# Designing a nanobody against a YhbY family RNA-binding protein

The target is a YhbY family RNA-binding protein from Tissierellia bacterium.

Target sequence: MISGKDRSYLKGLAHNLQPLLHIGKNGLSESFYAEADKILDDHELVKFAILDAADLKAKPTANQVAEALEAEFIQAVGKKFVLYRRSRTLSAADRIRLP

Starting nanobody, numbered sequentially along the chain: QVQLQESGGGLVQAGESLRLSCAASGGTFSNYDMGWFRQAPGKEREFVASILRYGITQYAMDFVKGRFTISRDNSKNTLYLQMNSLKPEDTAVYYCAAARNANVLISGQPSTYWGQGTQVTVSS

This is the structural model for those sequences.
Amino acid sequence: MISGKDRSYLKGLAHNLQPLLHIGKNGLSESFYAEADKILDDHELVKFAILDAADLKAKPTANQVAEALEAEFIQAVGKKFVLYRRSRTLSAADRIRLP
Amino acid sequence: QVQLQESGGGLVQAGESLRLSCAASGGTFSNYDMGWFRQAPGKEREFVASILRYGITQYAMDFVKGRFTISRDNSKNTLYLQMNSLKPEDTAVYYCAAARNANVLISGQPSTYWGQGTQVTVSS
Repeated sequence: MISGKDRSYLKGLAHNLQPLLHIGKNGLSESFYAEADKILDDHELVKFAILDAADLKAKPTANQVAEALEAEFIQAVGKKFVLYRRSRTLSAADRIRLP
Repeated sequence: QVQLQESGGGLVQAGESLRLSCAASGGTFSNYDMGWFRQAPGKEREFVASILRYGITQYAMDFVKGRFTISRDNSKNTLYLQMNSLKPEDTAVYYCAAARNANVLISGQPSTYWGQGTQVTVSS
């Protein structure tokens, strides 16, 4: 659970992020969720891109993925969305330092 | 605790190339996301490029992406920056950086490990 101040900070960090995961024609598959779960544990703040072949809308997809992975929805713009989840595998020193 | 040492800087003419190296020690290199930053006199340190432990690369600007190539060799615990078509505006101290979290790395948060820097000077 993150504060409004934390959310604003994370939105700022996300501005120039490159997508780490792409959602293609296979949609929200089991393999997608497994990969997303690992990437969230590694980086905590992750931008996703929805490819045209997926035929998915960003905000509904982001909410579905966030709920499934117990992640925080940060933003959705165009065909991209950003999720945040505090890592369970990184030490406190290696996690994003929130204000 | 990873330790980083840059090399390969120097004085070059505009249009020439340089390859920077960063030797890493004291940690498991393959567990780190790696990056290059630079700082010109009187300016803030700025992100240049990163390469994640998954091999995904990110570049600060398309202009830099077209001239600079980041790479890593995990068997040699070494990060590289190939800089082509250098311009006087590329003059800066270039820093190697490492973090366990790409967002920590790109934002330069306190848990980022930094090298000492290597000077690159491009004359016209």

All structures and binding effects here are computed predictions rather than laboratory measurements.

## 1. R53K/Y54F/Q109K

Binder R53 forms a salt bridge with target D42, Y54 hydrogen-bonds to D42, and Q109 to target Y9 and the R97 backbone. Is R53K/Y54F/Q109K a predicted improvement over the starting design?

No, it's a step backward, with no reliable pose. Losing the tyrosine hydroxyl or placing lysine near target R97 could each contribute. The start remains the working design.

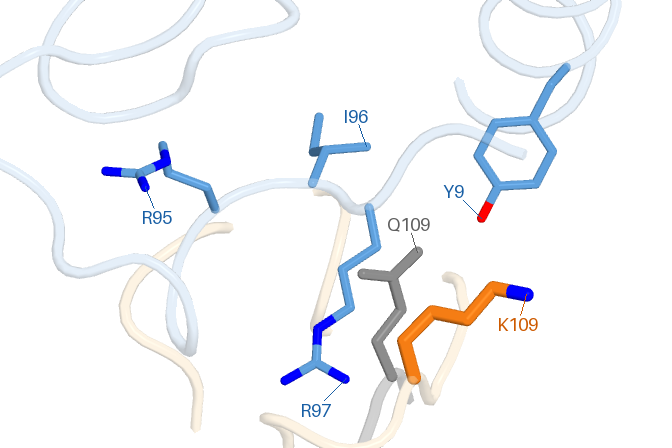
Q109K beside target Y9 and R97, with the old side chain gray, the new one orange and target residues blue. Throughout, dashed lines are the polar contacts of just the one model drawn; a bond that most other predictions lack is treated as absent in the text.

## 2. L52Y/N101R

Binder L52 rests against target L20, while N101 hydrogen-bonds to target E44 and the H43 backbone. Does L52Y/N101R weaken or strengthen the predicted association?

It weakens it and is dropped. No dependable pose emerges, perhaps because the larger side chains crowd the interface.

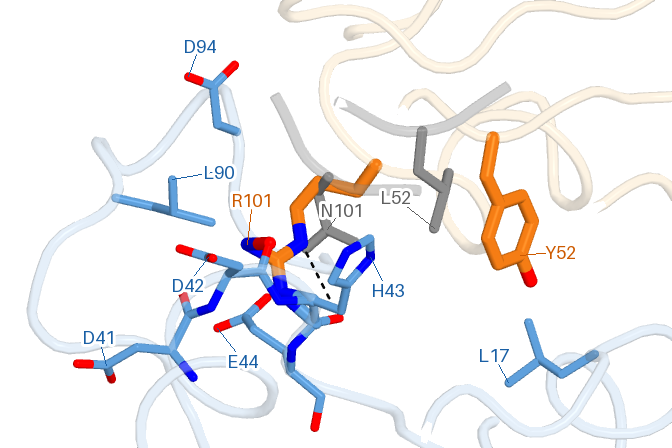
N101R and L52Y near target H43 and E44.

## 3. V104Y

Binder V104 only grazes target D94, R95 and I96. What does V104Y do to predicted target engagement?

Engagement is probably weaker, so valine stays. The binder cannot be placed with confidence, suggesting that this lightly touching position has little room for an aromatic ring.

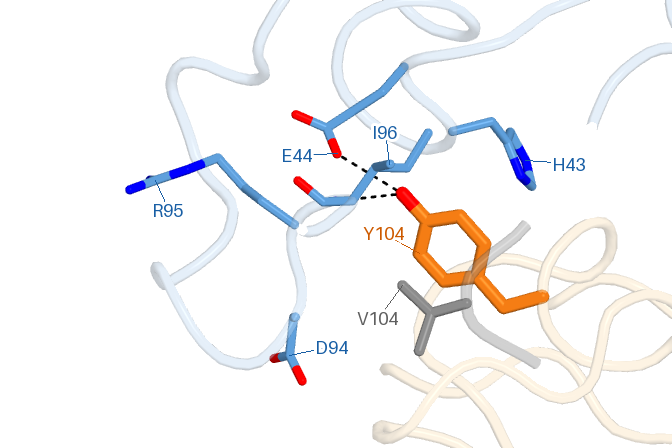
V104Y beside target D94, R95 and I96.

## 4. S107L

Binder S107, in CDR3, brushes target L13. Following S107L, how does predicted binding compare with the working design?

It is far better, and the mutation is kept. L107 nestles against L13, probably covering a nonpolar helix surface that serine leaves exposed. Binder Q109 trades its hydrogen bond to target Y9 for one to the R95 backbone, and S111 gains one to target D94.

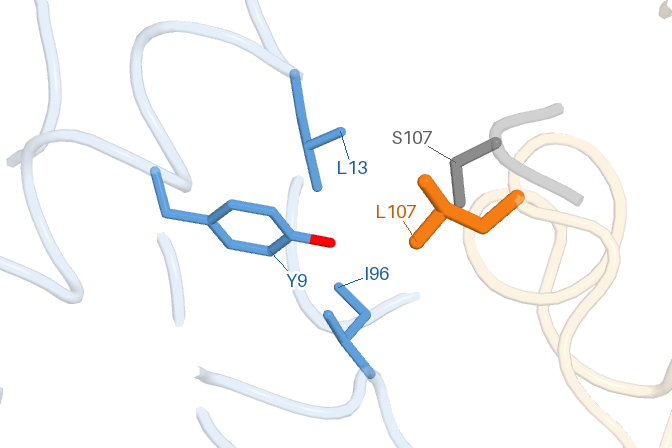
S107L beside target Y9, L13 and I96.

## 5. A102L/P110E/T112V

Binder A102 touches target H43 and bonds to it through its own backbone, P110 leans on target R97, and T112 has no lasting contact. Is A102L/P110E/T112V a predicted improvement?

Yes, and it becomes the working design. L102 keeps both H43 interactions, V112 stays clear of the target, and E110 forms a salt bridge with R97. That charge pairing is a plausible contributor, although the three mutations are not tested separately.

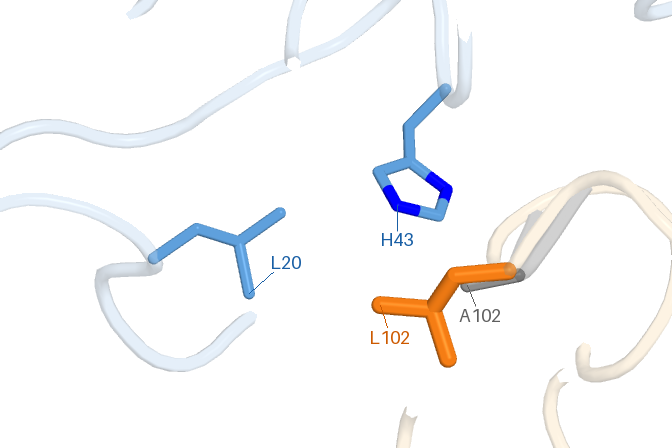
A102L beside target L20 and H43.

## 6. I56L/N103F

Binder I56 contacts target L20. N103 lies against target L45 and I96 and hydrogen-bonds to the H43 and L45 backbones. Does I56L/N103F weaken or strengthen the modelled association?

It weakens it and is set aside. F103 reaches target L13, L17, L45 and I96 but cannot make those hydrogen bonds. L56 loses L20 and binder L102 loses H43, so the ring may be displacing its neighbors.

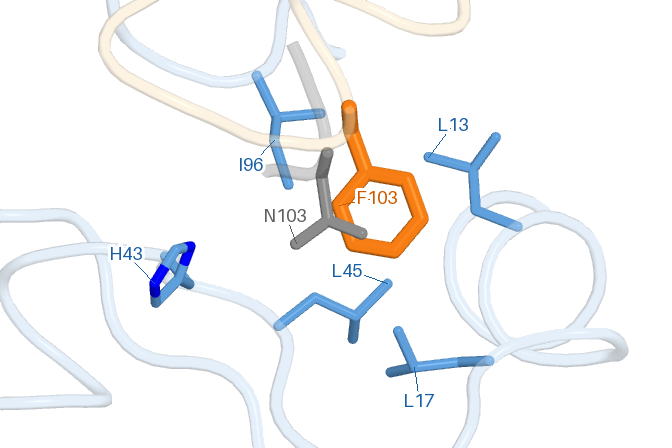
N103F among target L13, L17, L45 and I96.

## 7. Y54F/I56V/T57S

Binder Y54 bonds to target D42 and touches H43, I56 meets target L20, and T57 skims target Q18. What is the expected consequence of Y54F/I56V/T57S for engagement?

Probably no change, and the working design stands. F54 and V56 lose steady contact, S57 skims L20, and binder Y59 replaces Q58 against Q18. The contacts do not explain why these losses cost so little.

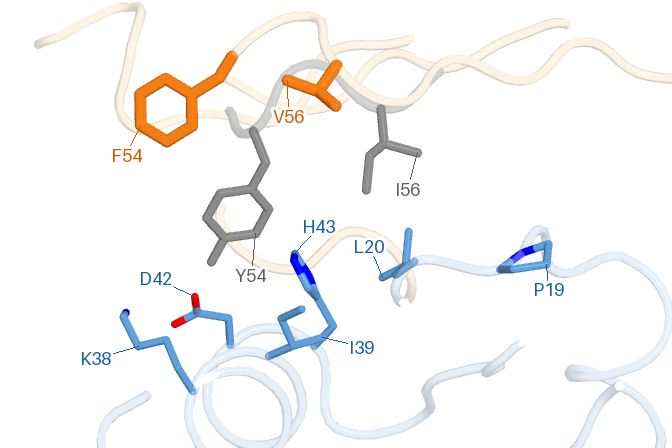
Y54F and I56V near target L20, D42 and H43.

## 8. V104I/Q109G/E110G

Binder V104 sits against target D94 and R95, Q109 bonds to the target backbone at R95 and R97, and E110 pairs with R97. Following V104I/Q109G/E110G, how does predicted binding compare?

It is far worse than the working design, which stays. I104 makes only glancing contact, and neither glycine holds the target. The glycines remove polar links and may also make CDR3 more flexible and costlier to order.

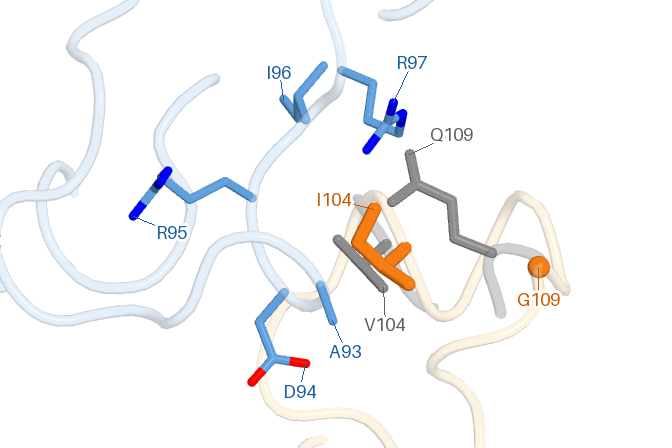
V104I and Q109G along target D94 to R97.

## 9. L52F/Y54G/N103F

Binder L52 touches target L20 and H43, Y54 bonds to target D42, and N103 to the H43 and L45 backbones. Is L52F/Y54G/N103F a predicted improvement?

No, it's a large step backward and is discarded. No trustworthy pose is found. Aromatic rings at 52 and 103 have each appeared in an earlier setback, so excess bulk is a reasonable suspect.

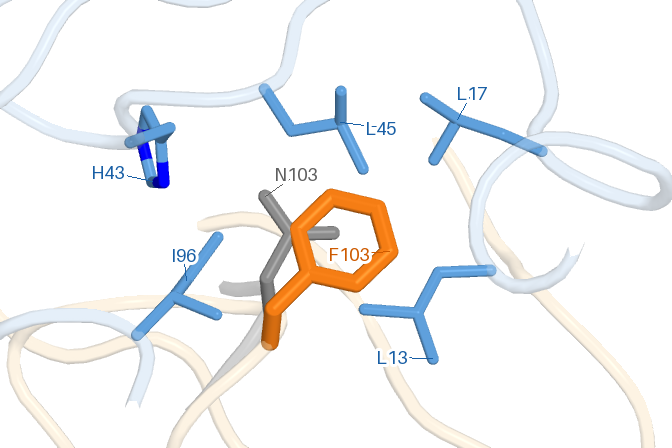
N103F near target L17, H43, L45 and I96.

## 10. L52V/G108Q

Binder L52 lies against target L20 and H43, while G108 makes no stable contact. Does L52V/G108Q weaken or strengthen the predicted association?

It strengthens it, and both mutations carry forward. V52 keeps both partners and Q108 gains none. Binder R53 picks up contact with target D42, and N103 with target L13, while L102 loses contact with H43. The smaller valine may let the loops settle better, though Q108 could contribute indirectly.

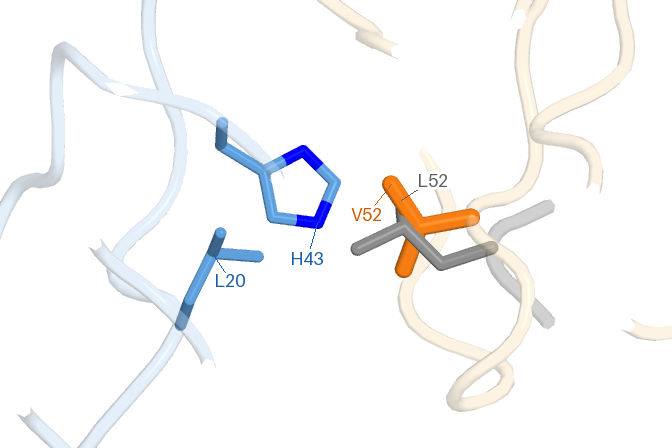
L52V beside target L20 and H43.

## 11. D33N/R53G/S111K

Binder D33 hydrogen-bonds to target H43, R53 touches target D42, and S111 bonds to target D94 and the A93 backbone. What does D33N/R53G/S111K do to predicted engagement?

Engagement is probably much weaker, and the mutations are rejected. The pose is too uncertain to read, but disturbing three polar contact sites at once is a likely cause.

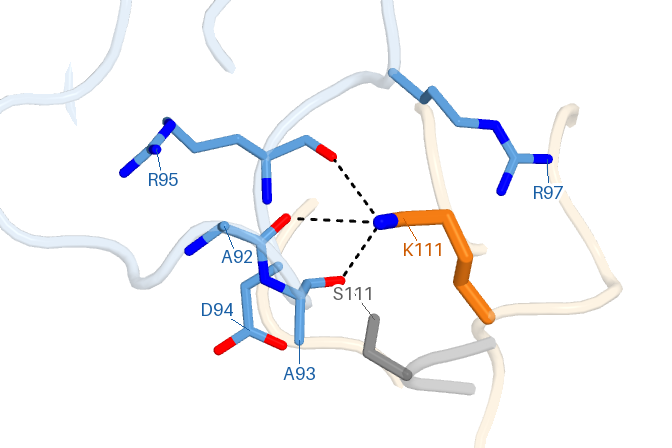
S111K near target A93, D94 and R97.

## 12. Y54N/R100K/N103V

Binder Y54 bonds to target D42, and R100 lies along target L90 and D94. N103 touches target L13 and I96 and bonds to the H43 and L45 backbones. Following Y54N/R100K/N103V, how does predicted binding compare?

It is better, making this the working design. N54 hydrogen-bonds to the target L20 backbone, K100 keeps arginine's partners, and V103 fits against target L17, L45 and I96. A compact nonpolar group plausibly suits this patch, though credit cannot be assigned to one mutation.

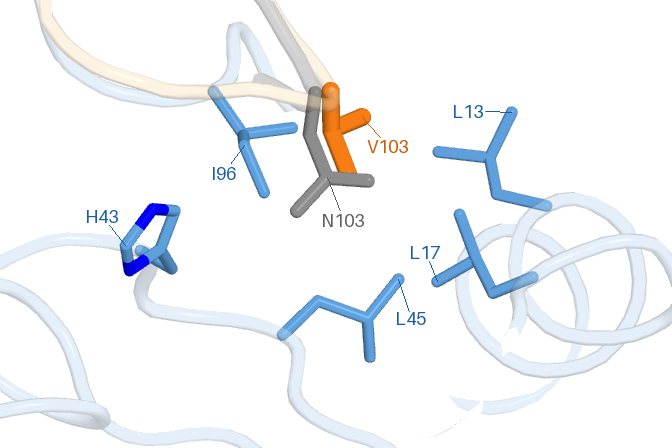
N103V among target L17, L45 and I96.

## 13. T57L

Binder T57 makes only slight contact with target Q18. Is T57L a predicted improvement on the working design?

No, it's a major step backward, so threonine stays. L57 reaches target L20, but binder N54 loses its bond to that residue's backbone and V103 loses target L17. The new hydrophobic contact seems to shift the binder away from more useful ones.

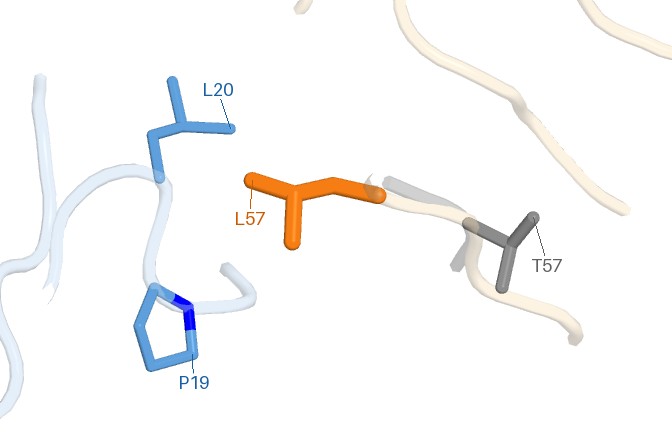
T57L near target P19 and L20, with the old binder laid onto the new pose.

## 14. R53Y/I56L/S111E

Binder R53 forms a salt bridge with target D42, I56 touches target L20, and S111 bonds to target D94 and the A93 backbone. Does R53Y/I56L/S111E weaken or strengthen the computed association?

It weakens it greatly and is not kept. Y53 hydrogen-bonds to D42 and L56 still meets L20, while E111 touches A93 without either of serine's bonds. Losing the salt bridge and bringing an acid near D94 may both hurt.

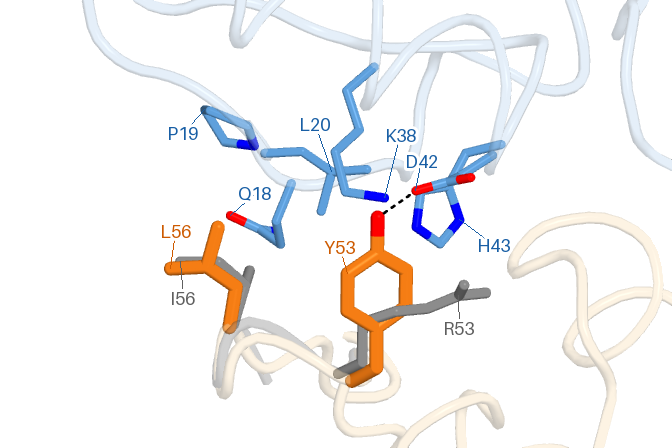
R53Y and I56L near target L20, D42 and H43.

## 15. V52I/R53N/N101D

Binder V52 contacts target L20, R53 pairs with target D42, and N101 bonds to target E44 and the D94 backbone. What consequence is expected from V52I/R53N/N101D?

Probably much weaker engagement, leaving the working design unchanged. I52 moves to target H43, N53 loses contact, and D101 puts a negative charge close to E44. Removing an attraction and adding a repulsion likely suits this acidic target loop poorly.

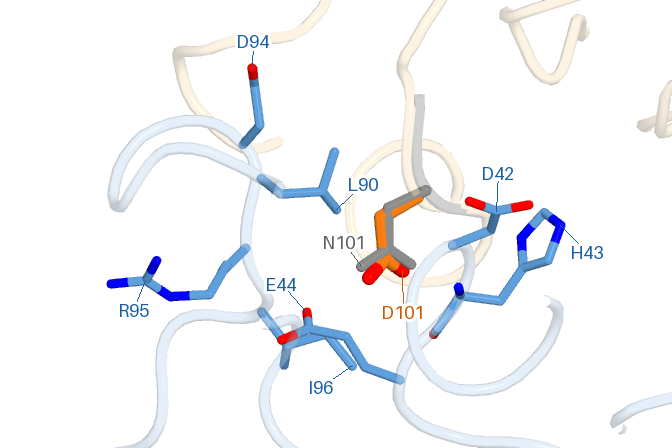
N101D near target H43, E44 and D94.

## 16. I56M/L102K/V104Y

Binder I56 meets target L20, L102 brushes target L17 and H43, and V104 rests against target R95 and I96. Following I56M/L102K/V104Y, how does predicted binding compare?

It is far worse, and the design is abandoned. As with V104Y alone, no convincing pose appears. The tyrosine is therefore a suspect, though the other mutations may add to the loss.

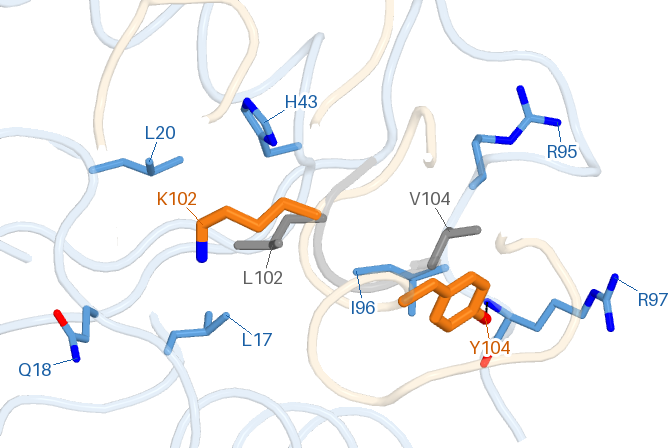
V104Y and L102K near target L17, H43, R95 and I96.

## 17. Q58L/K100N

Binder Q58 hydrogen-bonds to the target backbone at N16 and Q18, and K100 lies along target L90 and D94. Is Q58L/K100N a predicted improvement?

No, it's a long step backward and is dropped. L58 touches target L17 and Q18 but cannot bond to the backbone. N100 bonds to D94 yet gives up L90 and the positive charge. Binder N54 also loses its bond to target L20, suggesting a loosened CDR2.

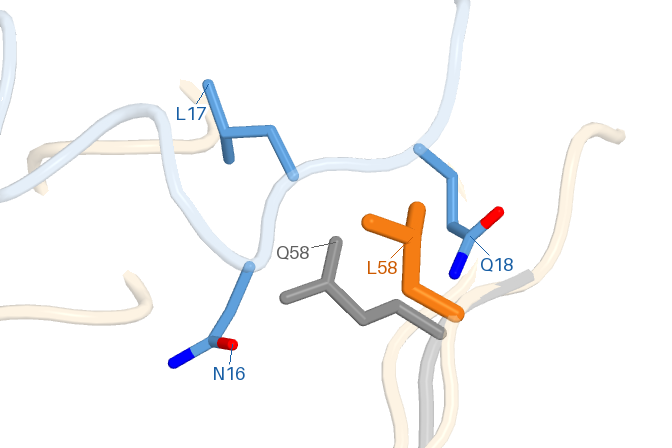
Q58L beside target N16, L17 and Q18.

## 18. V103D

Binder V103 sits among target L17, L45 and I96. Does V103D weaken or strengthen the predicted association?

It weakens it sharply, so valine remains. D103 still touches L45 and I96 but loses L17. Neutral asparagine was tolerated here, so the likely problem is burying a charge among nonpolar side chains.

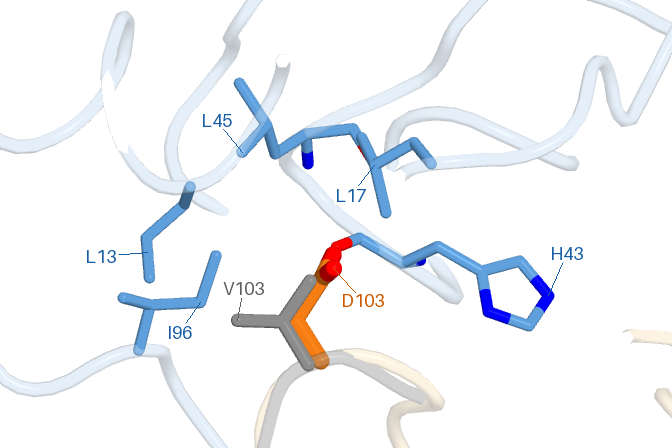
V103D among target L17, L45 and I96.

## 19. I106L/L107V/S111N

Binder I106 grazes target L17, L107 rests on target L13, and S111 bonds to target D94 and the A93 backbone. What does I106L/L107V/S111N do to predicted engagement?

Probably nothing much, and the working design is retained. L106 still grazes L17, V107 only brushes target Y9 and L13, and N111 keeps the D94 bond. These mild substitutions may preserve enough chemistry, with new contact between binder Q109 and target R97 perhaps offsetting the losses.

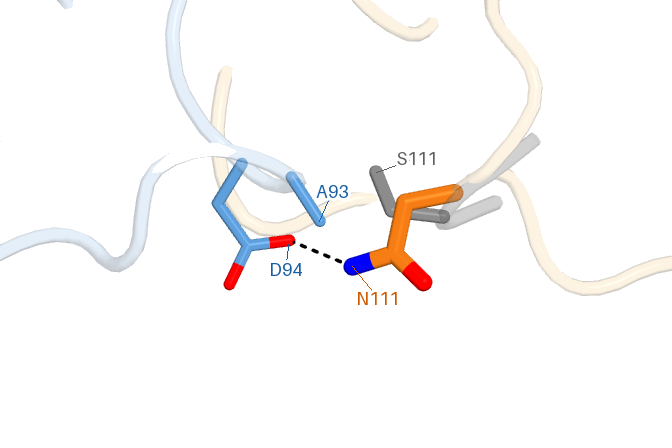
S111N beside target A93 and D94.

## What the predictions favor

The best overall is design 12, predicted to bind far better than the start and with a confidently modelled interface. It carries L52V, Y54N, R100K, A102L, N103V, S107L, G108Q, P110E and T112V.

Final sequence: QVQLQESGGGLVQAGESLRLSCAASGGTFSNYDMGWFRQAPGKEREFVASIVRNGITQYAMDFVKGRFTISRDNSKNTLYLQMNSLKPEDTAVYYCAAAKNLVVLILQQESVYWGQGTQVTVSS

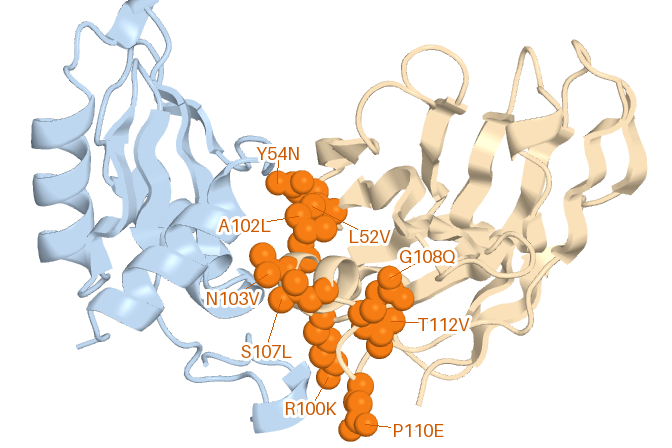
The final complex, with the target pale blue, the binder pale orange and side chains that differ from the start as orange spheres.

The predictions favor aliphatic side chains against the target's nonpolar surfaces: binder V103 on L17, L45 and I96, V104 on R95 and I96, V52 and I56 on L20, and L107 on L13. Leucine at 107 gives the only gain isolated to a single mutation.

Around these, they favor neutral hydrogen-bonding groups that reach the target backbone: binder N54 to L20, Q58 to N16 and Q18, Q109 to R95 and R97, and S111 to A93. Binder N101 and S111 also bond to the acidic side chains of target E44 and D94, and D33 to target H43. Positive binder residues suit the target's acids, with R53 at D42 and K100 near D94.

Single mutations argue against tyrosine at binder position 104, leucine at 57 and aspartate at 103. Combined mutations suggest, less firmly, avoiding aromatic rings at 52 and 103, acids at 101 and 111, glycines at 109 and 110, and the loss of R53 or Q58.